# A nanobody against a DUF2384 domain-containing protein

The surface our nanobody covers is mostly helical, with arginines set among hydrophobic side chains. It belongs to a DUF2384 domain-containing protein from Alphaproteobacteria. Every structure and binding outcome we discuss is computed, and none is measured.

Here is the target: MFRAVVRLFALWELTDEQASLLVDLPLRTFRRWKAGDLGRIDRDGKARLSNLMGIHKALRVIFSEPARGYRWIKAPNEAFGGRSALEIMLGGELTDLMRVRRYLDAERGSW

Here is the starting nanobody: QVQLQESGGGLVQAGGSLRLSCAASGSTSSIETMGWYRQAPGKQRELVAVIDDAGTGYADSVKGRFTISRDNAKNTVYLQMDSLRPEDTAVYYCNADTLSEDSEDYWGQGTQVTVSS

We number sequentially along each chain, without an antibody numbering scheme. Each candidate makes swaps in the parent sequence, the best nanobody so far, and is compared with it.

## A54Y

We begin in CDR2, where binder A54 rests against target P66, A67 and Y70. Swapping in tyrosine is predicted to be harmful. The model cannot place this candidate with confidence, perhaps because the ring needs more room than this corner offers.

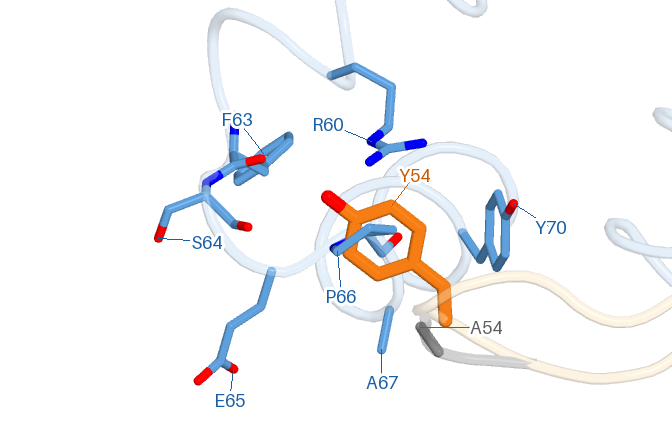
A54Y laid onto the parent's pose near target P66, A67 and Y70, with the old side chain gray, the new one orange and target residues blue. Dashes in these pictures mark polar contacts in a single prediction; a bond that most other predictions lack is treated as absent in the text.

## I51S, D97E, T98N and L99F

Binder I51, in CDR2, grazes target L11. In CDR3, D97 forms a salt bridge with target R7, T98 and L99 make backbone hydrogen bonds to target K57, and L99 also lies against target A4, M53 and H56. Swapped together, they come out behind in the prediction. No reliable pose emerges, and we cannot single out a cause.

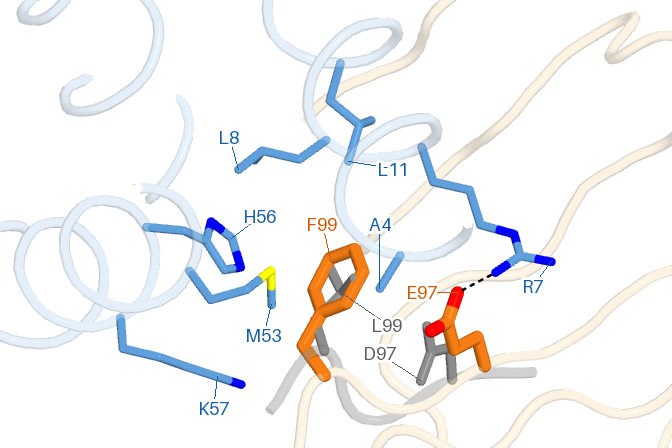
L99F and D97E near target A4, R7, M53, H56 and K57.

## D53G

Binder D53, in CDR2, pairs with target R60 and leans on target P66. Glycine here is predicted to be harmless, with no clear gain either. It holds no lasting contact, and binder A54 also leaves target P66, so these contacts seem dispensable. We keep the parent sequence.

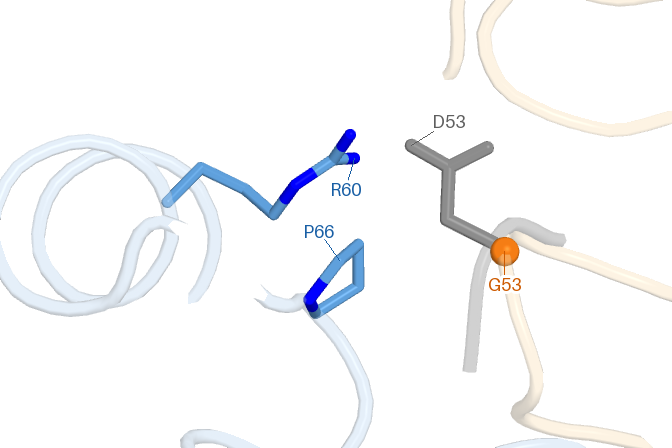
D53G beside target R60 and P66.

## I51P

Now we swap only binder I51, with its faint contact to target L11. The predicted effect is strongly negative, and the pose becomes uncertain. Proline may distort the strand leading into CDR2.

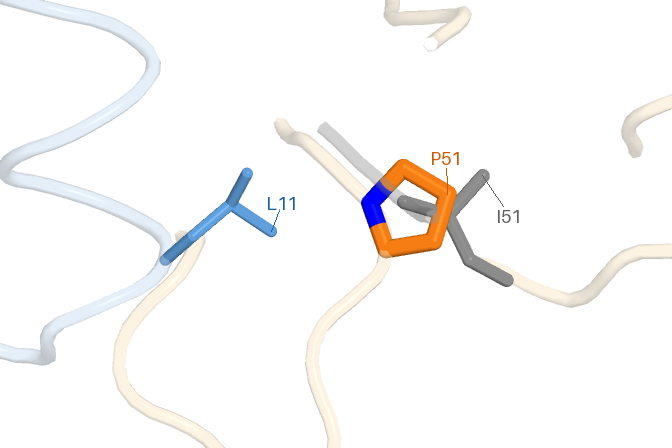
I51P laid onto the parent's pose near target L11.

## N95D

At the base of CDR3, binder N95 just brushes target R7. With aspartate, the nanobody is much more likely to bind, by the model. A salt bridge to that arginine appears, though binder D53 leaves target P66. Adding a complementary charge without adding bulk probably explains the gain. This becomes the parent sequence.

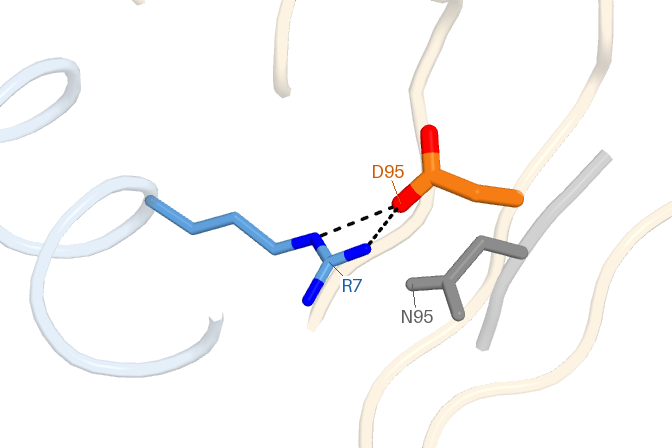
N95D beside target R7.

## T98P

In this parent sequence, binder T98 has no persistent contact with the target. Proline is predicted to be harmful. It makes no steady contact either, while binder E101 gains one with target M1. The contacts do not explain the setback.

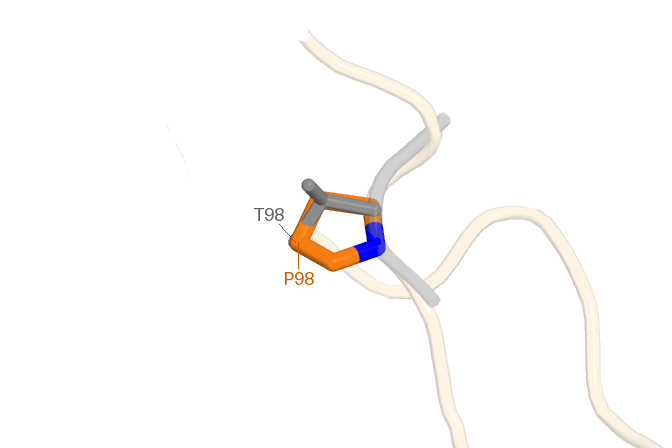
T98P, with no target residue close enough to be drawn.

## D97V

Binder D97 now sits against target A4 and R7, with a salt bridge to the arginine. Valine comes out far behind in the prediction. No dependable pose remains, plausibly because valine cannot supply the charge pairing.

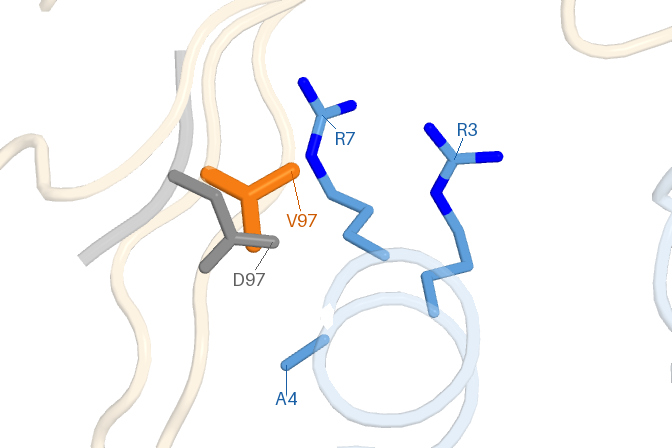
D97V near target R3, A4 and R7.

## D95E

Next we lengthen binder D95, another salt-bridge partner of target R7, by one carbon. The predicted effect is sharply negative. Yet glutamate keeps the bridge and adds packing against the arginine, so the contacts offer no explanation. The position may simply suit a shorter side chain.

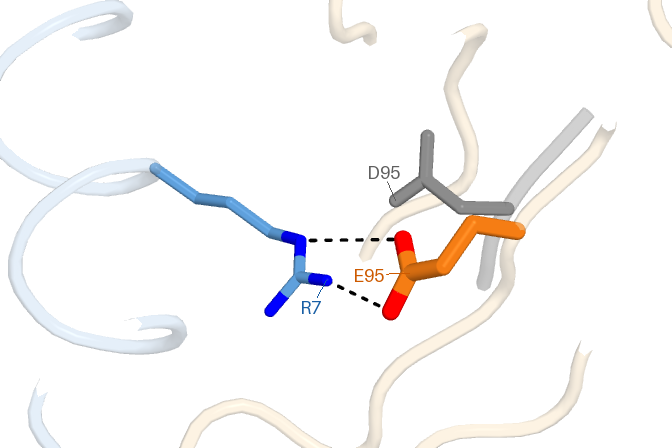
D95E beside target R7.

## G55V

Back in CDR2, binder G55 only skims target L11 and Y70. Valine is predicted to be helpful. It settles against target A67 and Y70, while binder A54 lets go of target P66 and A67, and binder D53 regains target P66. A compact hydrophobic group seems to cover a patch that glycine leaves open. We carry G55V forward.

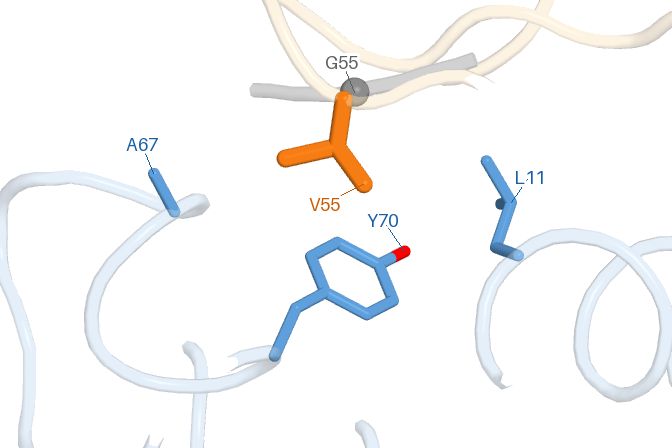
G55V near target L11, A67 and Y70.

## T33G

Binder T33, in CDR1, lightly touches target R7 and L11. With glycine, the candidate is far less likely to bind, by the model. Only the slight arginine contact remains. CDR3 gains packing elsewhere, but binder D105 loses its salt bridge to target R7, so threonine may help organize the neighboring loop.

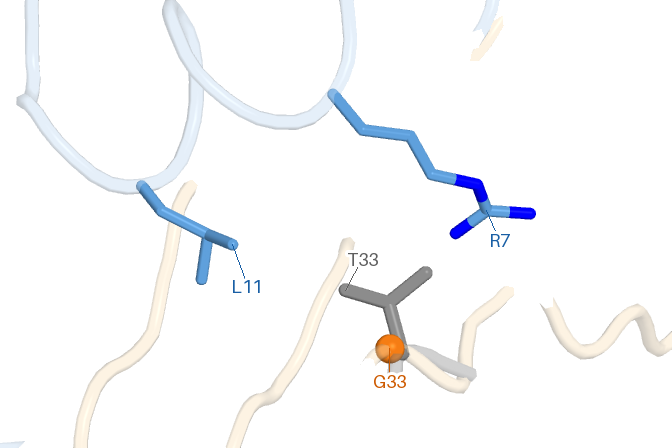
T33G near target R7 and L11.

## D95N, T98P, L99M and S100T

These swaps all lie in CDR3. Binder D95 pairs with target R7, T98 has no steady partner, L99 meets target A4 and H56, and S100 grazes target M53. The combination comes out ahead in the prediction and becomes the parent sequence.

The restored N95 hydrogen-bonds to target R7, as does framework Y37. Binder M99 keeps only target A4, binder E32 picks up packing on target H56, and P98 and T100 still touch little or nothing. No single swap can take the credit. Notice that the set undoes one predicted gain and includes a swap predicted to hurt alone, which suggests that these loop positions depend on one another.

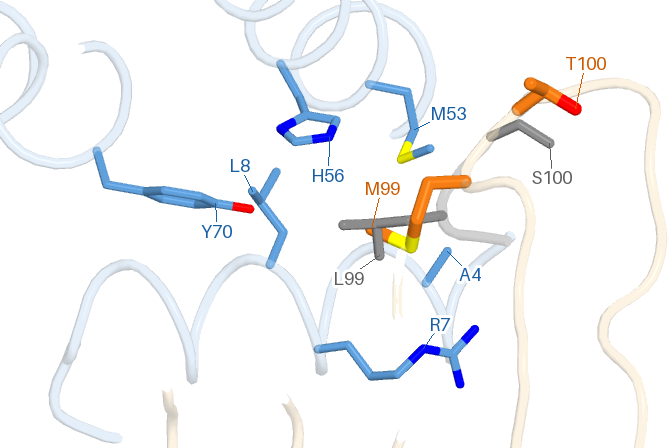
L99M and S100T near target A4, M53 and H56.

## G57P

Binder G57, in CDR2, is marginally in touch with target A10 and L11. The predicted effect of proline is negative. It nestles against both, but binder L47 and V50 lose their packing on target R7. A stiffer backbone may shift the nanobody, trading away more useful contacts.

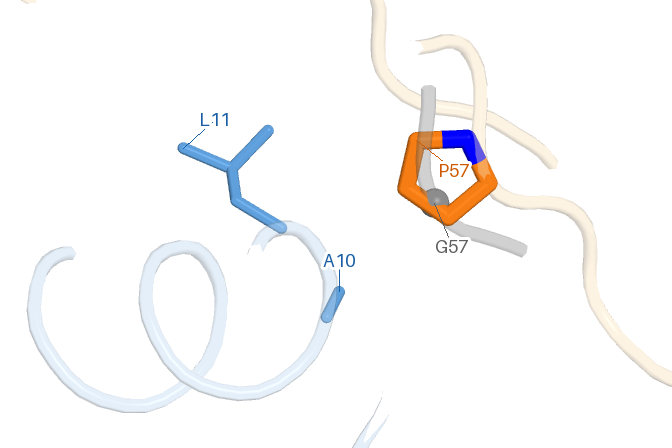
G57P beside target A10 and L11.

## E32S, I51T, N95L and D105M

Binder E32, in CDR1, hydrogen-bonds to target H56 and pairs with target R60, while I51 grazes target L11. In CDR3, N95 hydrogen-bonds to target R7, and D105 forms salt bridges with target R3 and R7. Together, the swaps are predicted to be very harmful.

Binder S32 manages a hydrogen bond to target R60, and T51 changes little. L95 rests against target R7, which M105 hardly reaches. Losing salt bridges to three arginines is a likely cause, though we cannot separate the swaps.

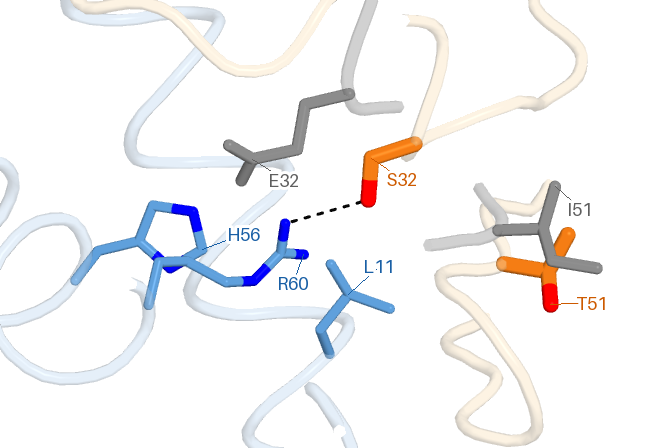
E32S and I51T near target L11, H56 and R60.

## D52I, D53F, V55F and D105E

Binder D52, in CDR2, lies against target L11, hydrogen-bonds to target Y70 and pairs with target R60. Its neighbors D53 and V55 cover target P66, A67 and Y70, while binder D105 engages target R3 and R7. This candidate falls far behind in the prediction and has no trustworthy pose. Crowding and lost polar contacts in CDR2 could both contribute.

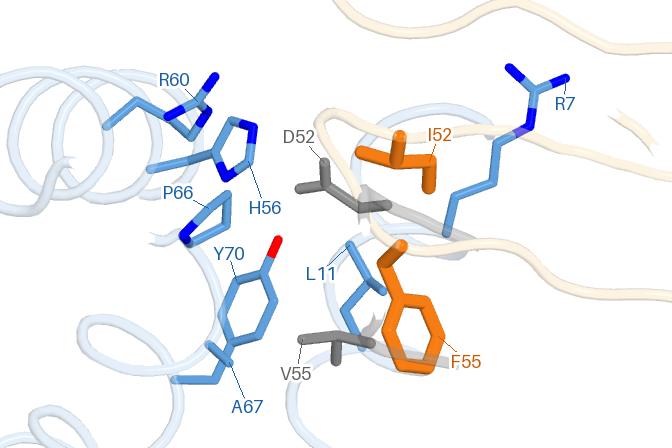
D52I and V55F near target L11, R60, A67 and Y70.

## V55E

We return to binder V55, seated against target A67 and Y70. Glutamate makes binding much less likely, by the model. The pose is unresolved, perhaps because a long, charged side chain suits this largely nonpolar patch poorly.

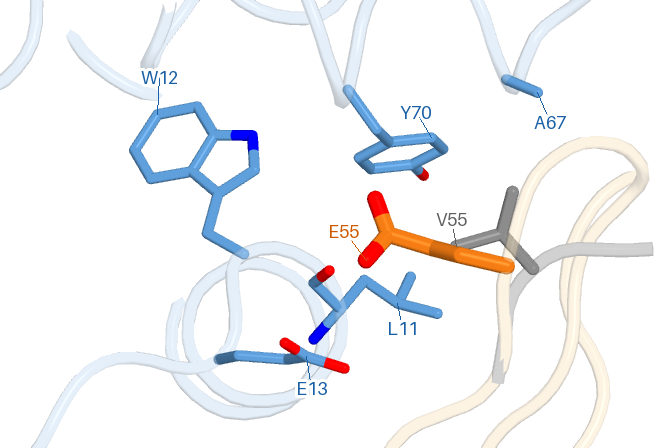
V55E laid onto the parent's pose near target L11, E13, A67 and Y70.

## V55N

Here binder V55, on the same target A67 and Y70, becomes asparagine. The predicted effect is negative. Asparagine keeps the tyrosine contact and hydrogen-bonds to the backbone of target L11, but loses target A67. The new bond apparently does not repay the lost hydrophobic fit.

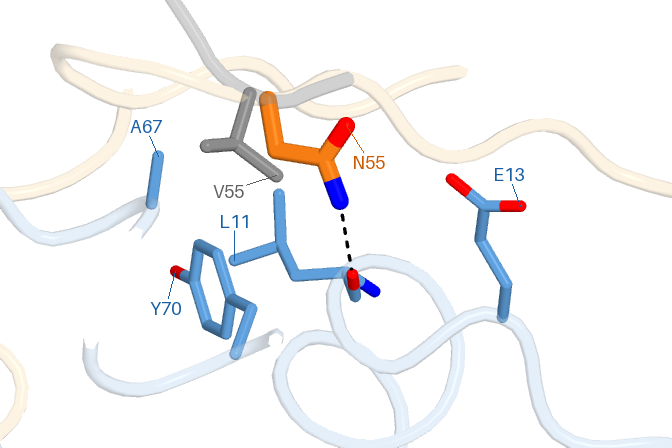
V55N near target L11, A67 and Y70.

## D52K

This swap reverses the charge of binder D52, which touches target L11, R60 and Y70. It is predicted to be severely harmful. Lysine lies against target L11 and P66, with neither the salt bridge nor the tyrosine hydrogen bond, and binder N95 loses its bond to target R7. Repulsion from target R60 probably adds to the cost.

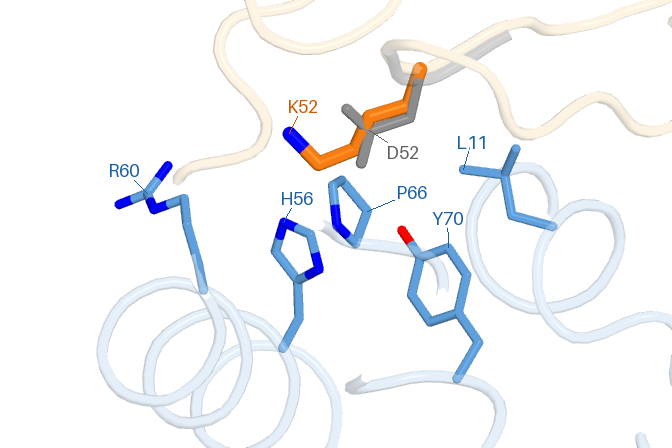
D52K near target L11, R60, P66 and Y70.

## What this target wants

Our best design is the candidate from D95N, T98P, L99M and S100T. It differs from the start by G55V, T98P, L99M and S100T, comes out far ahead of it in the prediction, and has a confidently modelled interface.

Here is its sequence: QVQLQESGGGLVQAGGSLRLSCAASGSTSSIETMGWYRQAPGKQRELVAVIDDAVTGYADSVKGRFTISRDNAKNTVYLQMDSLRPEDTAVYYCNADPMTEDSEDYWGQGTQVTVSS

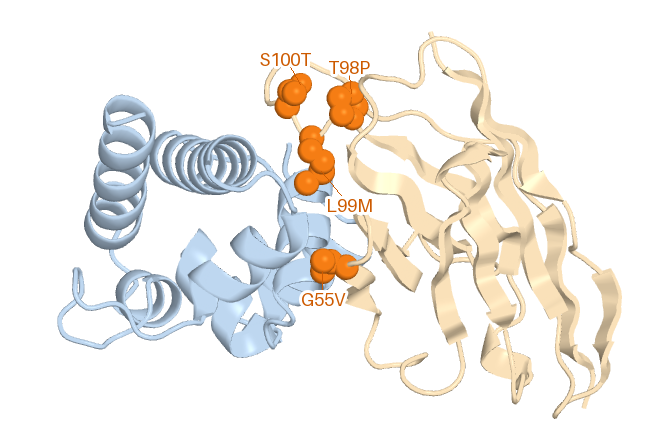
The whole final complex, with the target pale blue, the binder pale orange and side chains that differ from the start as orange spheres.

The predictions favor acidic partners for the target's arginines. Binder D97 and D105 pair with target R7, with D105 also reaching target R3, while binder E32 and D52 pair with target R60. Binder position 95 does best with a short polar side chain, aspartate or asparagine depending on the surrounding loop.

They also favor compact hydrophobic contact, especially binder V55 on target A67 and Y70, alongside a small residue at binder position 54. Binder V50 covers target R7 and L11, and the CDR3 swaps are best kept as a set.

On the binder, the predictions argue against removing the charge at 97, reversing it at 52, glutamate at 95, polar side chains at 55, glycine at 33 and proline at 51 or 57. An extra contact is no guarantee of predicted improvement, so we judge each swap by the whole interface.